Biochemist: The target is acyl carrier protein from Arthrobacter: MSVDAVRTELTPFLAEAADLAEDRIRPDSHLLEDLEMDSLSVLELTVFTEDTFGVSVEDEFKEAIGNPDLRKDMTVDWLARLIDERSNADAD

The starting minibinder is: MRRERRRRLFELYRRLERALESLRRVIEEDGEDDWFLDQVLEELRRAVERIAEDGGDEEAYRRLLRRIRRLARYLRRRRRR

A model of the two together, with the target as the first chain:
């Protein structure tokens, strides 16, 4: 699965969580700052990701949220790449 | 009608409180990465309070109850990994 395909699958969930139209969800939208997701929404995103793509990203979320240097890079594109990398690792 | 609605809302509120307590126990049994899950619990507690302060909305209570139960199932499942 490609990064673009992952991002397409994420968009409806993110729009619902952020209470935004889908066309307002951009690759560079920051999950916490732009989409204003709280810890509850982030954990629910973890659940959605596992159910939809079969990959666990909970540890990466916790690490990024807890580290200001990593937290600044938490965009939709960042998540899509992480999911794509984990999905491809299983293939190998 | 009004009394029956009030009673249903109160029953839903109590179910939410029990589900939240159950989720809290699951999180405490995990034992370690509590700062993030502590934030989740606090946010859920505030969400329950907000619905109650707004006079109660049956649909809002039911949606929140489903979210809490889904999270509890996830956390129990990840522990078995």
């Amino acid at each position: 699965m490609s990064v673009d395909a992952v991002r397409t699958e994420l968009t409806p969930f993110l729009a619902e969580a952020a209470d935004l139209a889908e066309d307002r969800i951009r690759p560079d939208s920051h999950l916490l700052e732009d989409l204003e997701m709280d810890s509850l929404s982030v954990l629910e995103l973890t659940v959605f990701t596992e159910d939809t793509f079969g990959v666990s990203v909970e540890d990466e979320f916790k690490e990024a949220i807890g580290n200001p240097d990593l937290r600044k890079d938490m965009t939709v594109d960042w998540l899509a790449r992480l999911i794509d990398e984990r999905s491809n690792a299983d293939a190998d | 009608m009004r009394r029956e609605r009030r009673r249903r809302l109160f029953e839903l509120y109590r179910r939410l409180e029990r589900a939240l307590e159950s989720l809290r126990r699951v999180i405490e049994e995990d034992g370690e990465d509590d700062w993030f899950l502590d934030q989740v619990l606090e946010e859920l507690r505030r969400a329950v309070e907000r619905i109650a302060e707004d006079g109660g909305d049956e649909e809002a209570y039911r949606r929140l109850l489903r979210r809490i139960r889904r999270l509890a199932r996830y956390l129990r499942r990840r522990r078995r990994r």

Structural biologist: Every structure and outcome here is a computed prediction, and none has been confirmed by experiment.

Biochemist: The first trial makes the replacements F36W and R67L in the binder. What happens?

Structural biologist: The variant is a much poorer predicted binder than the starting design, our reference, and has no reliable placement. The binder's Phe36, in helix 2, normally nestles against the target's Ser39, Val42, Leu43, Lys62 and Ile65, while Arg67, in helix 3, forms a salt bridge with the target's Glu44. Tryptophan may be too bulky, and leucine cannot pair with an acid.

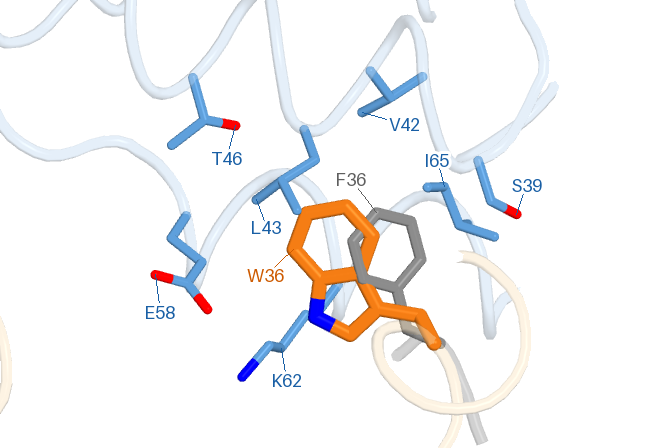
F36W, with the old side chain gray, the new one orange and target residues, including Val42, Leu43 and Ile65, blue. In every panel, a dashed line is a polar contact in that particular model; the discussion ignores those that don't recur across predictions.

Biochemist: What about F36V with L37Y?

Structural biologist: That gives a poorer predicted binder. Val36 keeps only the target's Leu43 and Lys62 from the ring's contacts. Tyr37 meets the target's Leu43 more fully than leucine does and hydrogen-bonds to its Glu58, but this apparently cannot offset lost packing, which extends to the binder's Trp35 and Leu71.

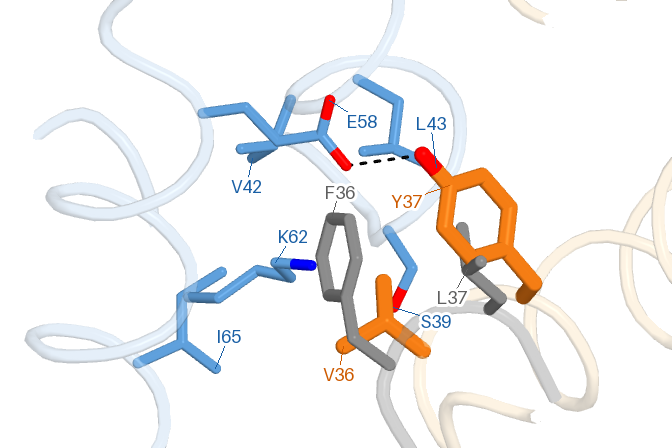
F36V and L37Y beside the target's Leu43, Glu58 and Lys62.

Biochemist: And F36H with R67L?

Structural biologist: This is a far poorer predicted binder, with no dependable pose. Histidine offers a more polar ring to a largely greasy patch, but the salt bridge from the binder's Arg67 also goes, so either could be responsible.

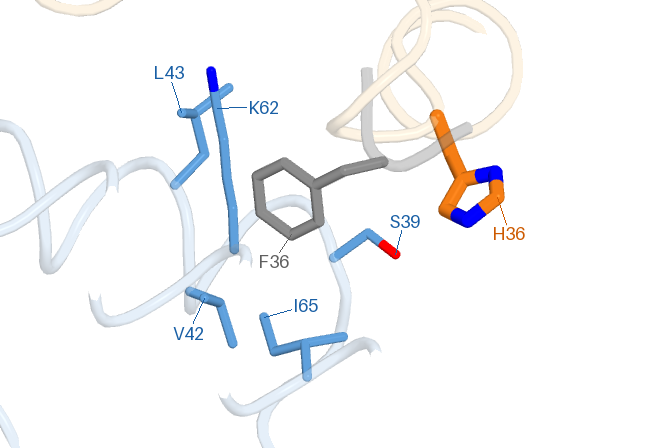
F36H near the target's Val42, Leu43 and Ile65.

Biochemist: How do E28A and E43T fare?

Structural biologist: They make a better predicted binder, which becomes the reference. The binder's Glu43, in helix 2, hydrogen-bonds to the backbone of the target's Ser39 and Leu40, but sits near its negatively charged Asp38. Thr43 simply rests against that Leu40, so relief of repulsion may outweigh the lost bonds. Position 28, in helix 1, makes no lasting contact either way, though its share is not isolated.

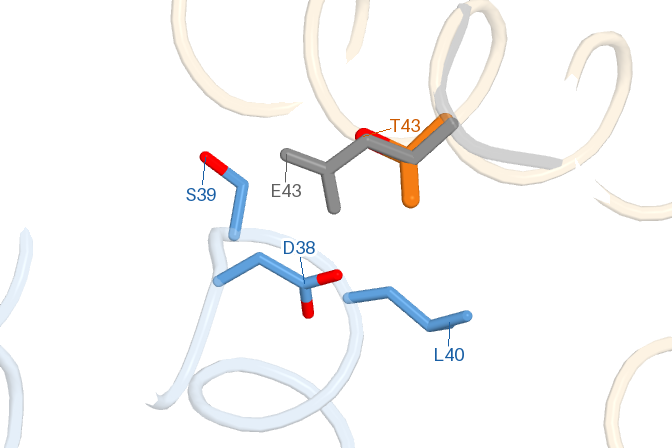
E43T beside the target's Asp38, Ser39 and Leu40.

Biochemist: What comes of F36L and L44M?

Structural biologist: A much poorer predicted binder, with no trustworthy placement. Both replacements stay hydrophobic, so shape may matter: leucine lacks the flat face of Phe36, and methionine is more flexible than the binder's Leu44, which lies against the target's Leu40.

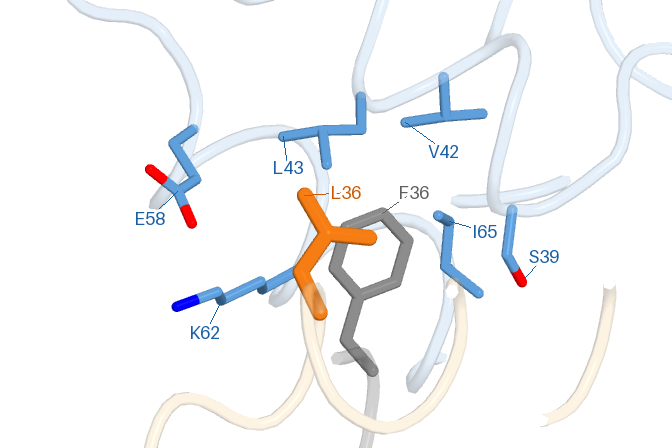
F36L near the target's Val42, Leu43 and Ile65.

Biochemist: Take F36K, Q39E, L71M and R77H together.

Structural biologist: The result is a far poorer predicted binder. Lys36 only grazes the target's Ser39, as does position 39 before and after. Met71 trades the target's Glu44 for Leu40, and His77 loses the salt bridge to its Asp51. The binder's Trp35 gains contacts, but they evidently do not compensate.

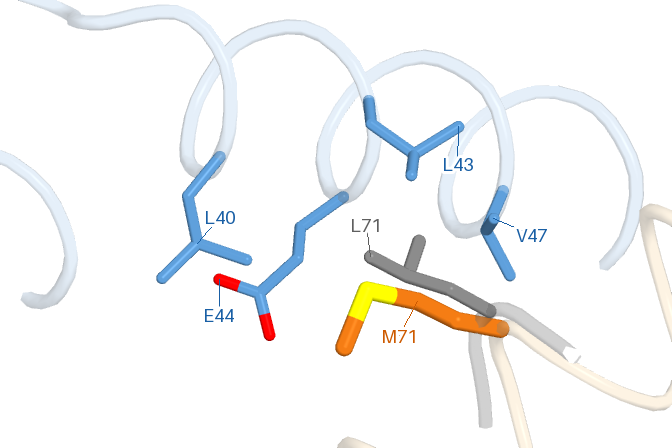
L71M among the target's Leu40, Leu43, Glu44 and Val47.

Biochemist: And L71M paired with Y74H?

Structural biologist: Again the variant is a much poorer predicted binder. Met71 keeps the target's Leu43 and Glu44 and adds Val47. His74 retains only that Val47, whereas tyrosine also reaches the target's Thr46 and Glu50 and hydrogen-bonds to Glu58. The binder's Thr43, Arg70 and Arg78 lose packing too, suggesting a wider loosening.

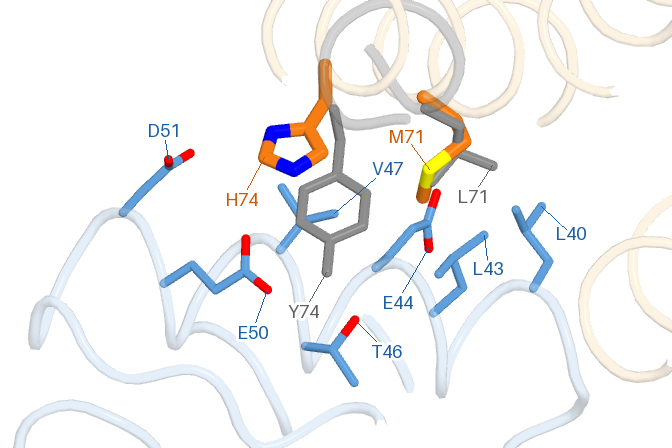
Y74H and L71M near the target's Leu43, Val47 and Glu50.

Biochemist: What do F36S, R70S, L71K and R78A do?

Structural biologist: They yield a far poorer predicted binder that cannot be placed with confidence. Serines replace the Phe36 ring and the arginine lying against the target's Val47, lysine brings charge beside its Leu43, and alanine cannot bridge to its Glu58. Any of these could hurt.

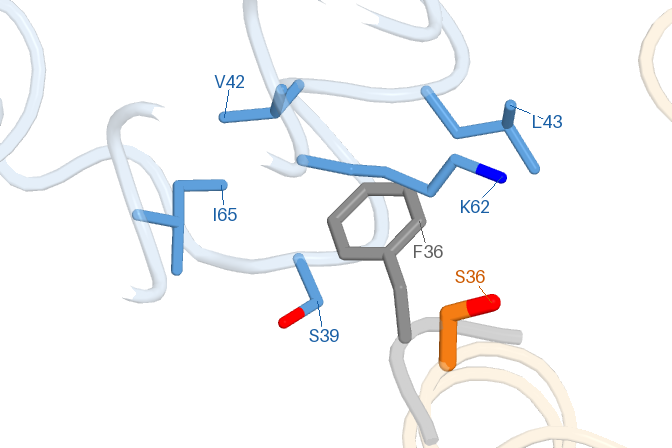
F36S laid onto the earlier design's pose, near the target's Val42, Leu43 and Ile65.

Biochemist: How about R70Q with R78P?

Structural biologist: This pair is a poorer predicted binder. Gln70 only brushes the target's Val47, Pro78 gives up the salt bridge to its Glu58, and the binder's Leu71 slips off the target's Glu44. Proline may also distort the end of helix 3.

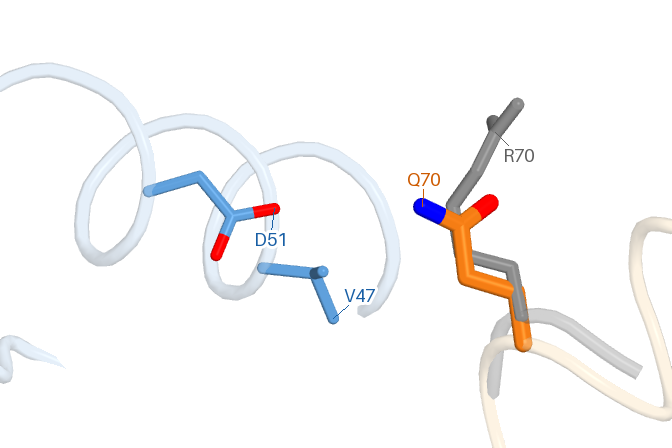
R70Q beside the target's Val47 and Asp51.

Biochemist: What follows from Q39D and A47K?

Structural biologist: A better predicted binder, and both replacements carry into the new reference. Where the binder's Gln39 hardly meets the target's Ser39, the shorter Asp39 sits against it with hydrogen bonds, including through backbone, and the binder's Thr43 now bonds to it too. Further along helix 2, Lys47 reaches what alanine cannot, pairing with the target's Asp38 and lying against its Leu40. Either replacement, or both, could account for the gain.

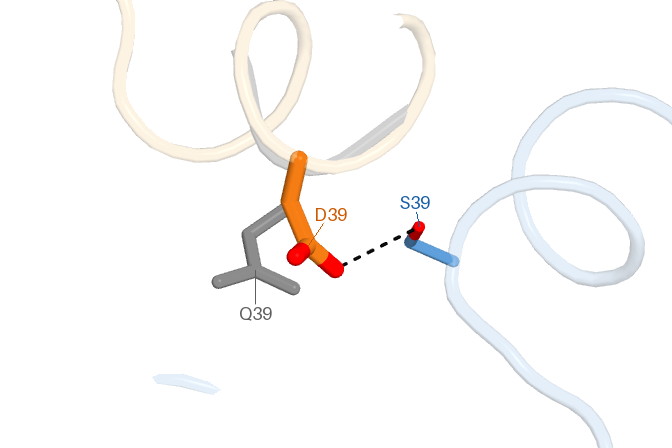
Q39D beside the target's Ser39.

Biochemist: Next come F36Y, V40E, R67Q and R70L.

Structural biologist: Together they make a much poorer predicted binder, without a credible pose. Glu40 puts charge where the binder's valine fits against the target's Ser39, Leu40 and Leu43. Salt bridges to the target's Glu44 and Asp51 go with the arginines, so the added hydroxyl at position 36 cannot be judged alone.

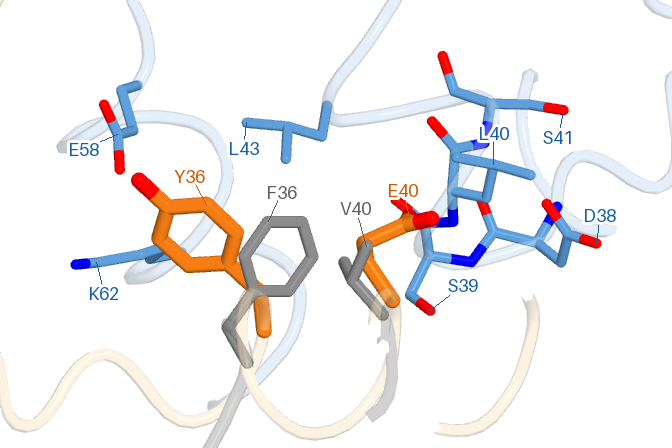
F36Y and V40E laid onto the earlier design's pose, near the target's Ser39, Leu40 and Leu43.

Biochemist: And D34E, F36L, D39N and R78E?

Structural biologist: This too is a far poorer predicted binder with no reliable placement. Besides removing the Phe36 ring, it alters the binder's loop residue that pairs with the target's Lys62 and neutralizes the partner of the target's Ser39. Glu78 would probably also repel the target's Glu58, which arginine attracts.

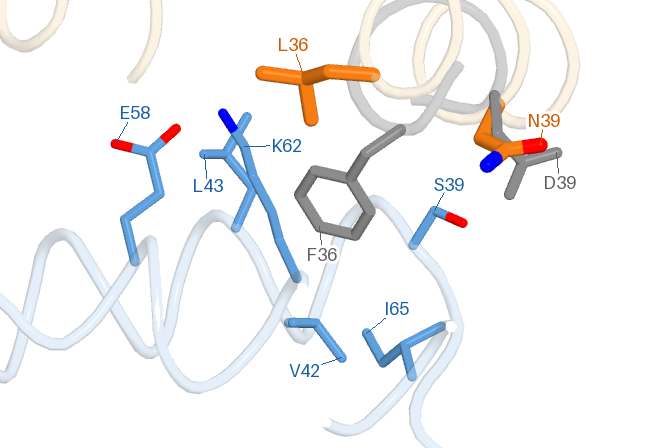
F36L and D39N near the target's Ser39, Leu43 and Ile65.

Biochemist: What about W35Q with V40I?

Structural biologist: The variant comes out a much poorer predicted binder. Gln35 loses tryptophan's contact with the target's Ile65. Ile40 touches the same residues as valine, yet the binder's Asp39 loses its hold on the target's Ser39. Losing the ring or adding bulk at 40 might shift helix 2.

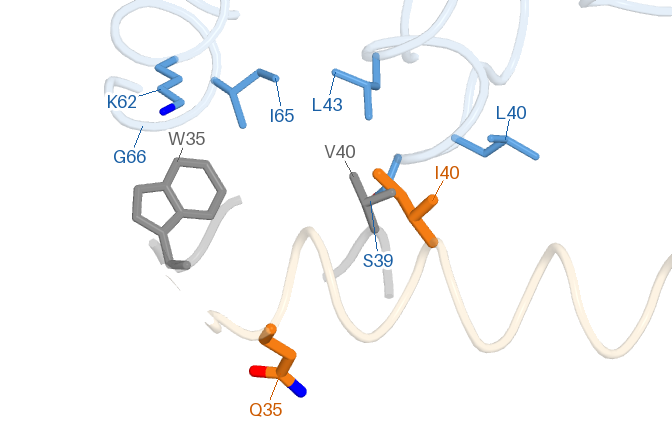
V40I and W35Q near the target's Ser39, Leu40, Leu43 and Ile65.

Biochemist: How do R70T and Y74H compare?

Structural biologist: As a predicted binder, this is about level with the reference, which stays. Thr70 drops the salt bridge to the target's Asp51, and His74 keeps its Val47 but loses the hydrogen bond to Glu58. The binder's Arg78 gains a bridge to the target's Glu50, perhaps compensating. Histidine's tolerance here casts suspicion on L71M in the earlier pairing, although the reference has since changed.

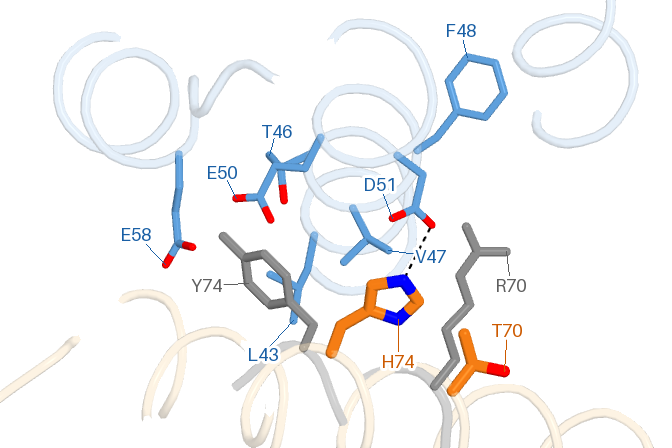
Y74H and R70T near the target's Val47, Asp51 and Glu58.

Biochemist: And K47L with I51H?

Structural biologist: It is neither a better nor a poorer predicted binder to any clear degree, so the reference stands. Leu47 loses the bridge to the target's Asp38 and only skims its Leu40, while position 51 has no stable contact either way. Some hydrogen bonding to the target's Ser39 also goes, and the binder's Tyr74 gains the target's Glu50. The lysine's bridge seems dispensable here.

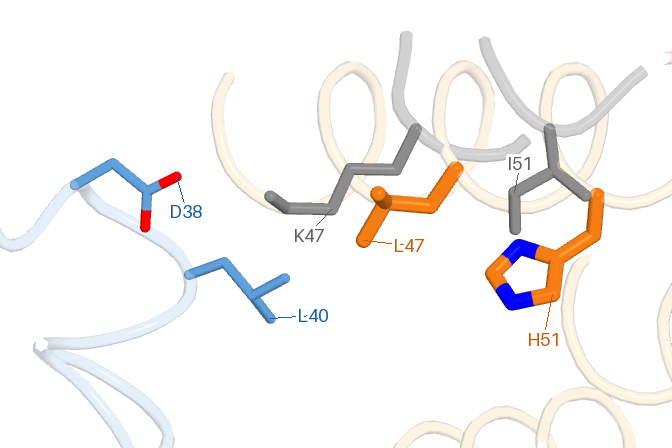
K47L and I51H with the target's Asp38 and Leu40.

Biochemist: What happens with K47D and L71F?

Structural biologist: They produce a far poorer predicted binder whose pose is uncertain. Asp47 would face the target's Asp38 with like charge, and Phe71 may crowd the spot leucine occupies against the target's Leu43 and Glu44.

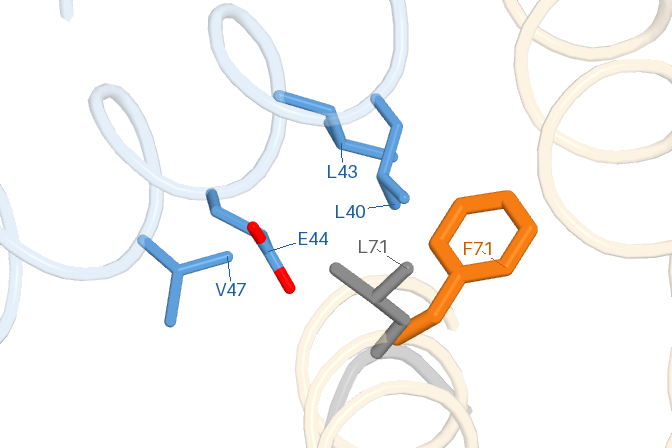
L71F laid onto the earlier design's pose, near the target's Leu43 and Glu44.

Biochemist: Consider D39Y, V40L, R67Y and L71V.

Structural biologist: That is a much poorer predicted binder, again lacking a dependable placement. Tyrosines replace the binder's polar partners for the target's Ser39 and Glu44, and both aliphatic residues against its Leu43 change size. The effects cannot be separated.

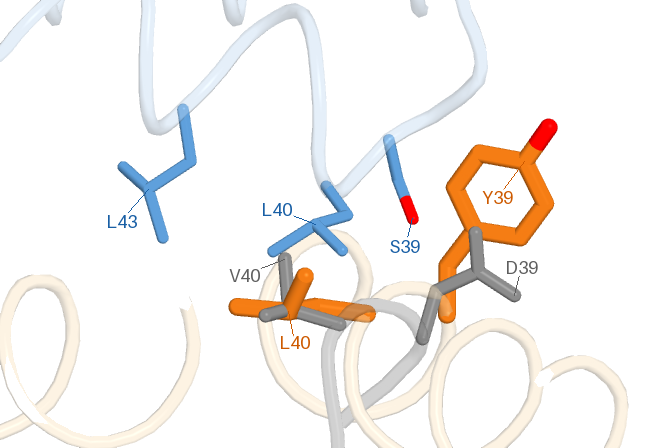
V40L and D39Y near the target's Ser39, Leu40 and Leu43.

Biochemist: And K47N, R70Y, L71Q and R77K?

Structural biologist: A far poorer predicted binder results. Asn47 leaves the target's Asp38, and neither Tyr70 nor Lys77 keeps a bridge to its Asp51. Gln71 retains leucine's neighbors but is polar, and the binder's Asp39 and Val40 lose contacts. Since other trials tolerate losing Lys47 or Arg70, positions 71 and 77 are the likelier causes.

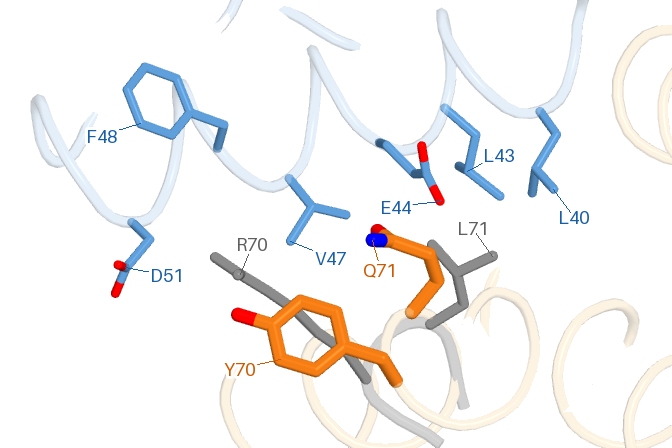
L71Q and R70Y near the target's Leu43, Glu44 and Asp51.

Biochemist: What do L44S, A72V, Y74F and R80A give?

Structural biologist: They give a better predicted binder, which becomes the reference. Phe74 forgoes the hydrogen bond to the target's Glu58 and lies against its Val47 and Glu50, suggesting that the ring matters more than the hydroxyl. Ser44 has less contact with the target's Leu40 than leucine does, and positions 72 and 80 make no lasting contact before or after. The contacts do not clearly explain the gain.

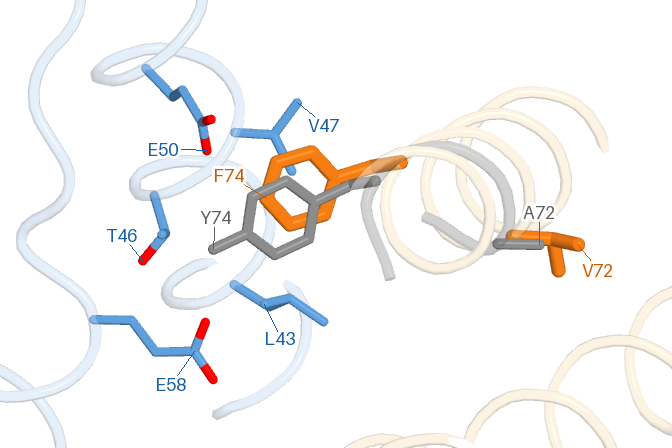
Y74F and A72V with the target's Val47, Glu50 and Glu58.

Biochemist: Which design is best overall?

Structural biologist: This last one, carrying E28A, Q39D, E43T, L44S, A47K, A72V, Y74F and R80A. It is a far better predicted binder than the start, with a confidently modelled interface: MRRERRRRLFELYRRLERALESLRRVIAEDGEDDWFLDDVLETSRRKVERIAEDGGDEEAYRRLLRRIRRLVRFLRRRRAR

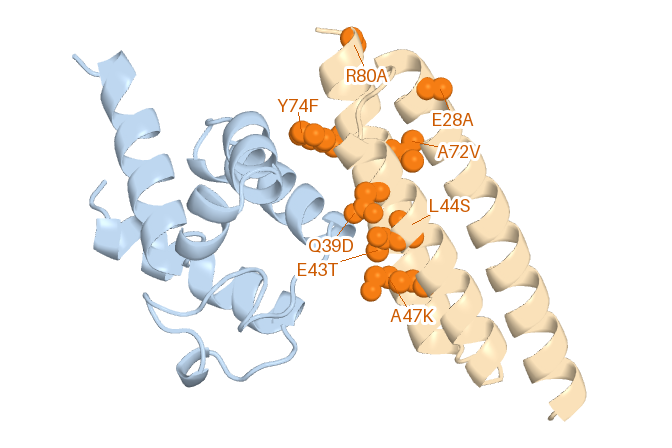
The final complex, with the target pale blue, the binder pale orange and side chains that differ from the start as orange spheres.

Biochemist: So what does this target want from a binder?

Structural biologist: The predictions favor a closely fitted hydrophobic center. On the binder, that means Phe36 against the target's Val42, Leu43 and Ile65, Trp35 beside it, and Val40 and Leu71 over the target's Leu40 and Leu43. Every variant altering one of these is a poorer predicted binder, though always with other replacements present. Binder position 74 suits a ring against the target's Val47, with no need for a hydroxyl.

Around that center, they favor short hydrogen-bonding side chains, Asp39 and Thr43, at the target's Ser39, and complementary charges: the binder's Arg67, Arg77 and Arg78 for the target's Glu44, Asp51 and Glu58, and the binder's Asp34 for the target's Lys62. The binder's Lys47 suits the target's Asp38 but appears optional. The predictions argue against acids facing the target's Asp38 or Glu58, proline in helix 3, and changes of size or polarity in the hydrophobic center.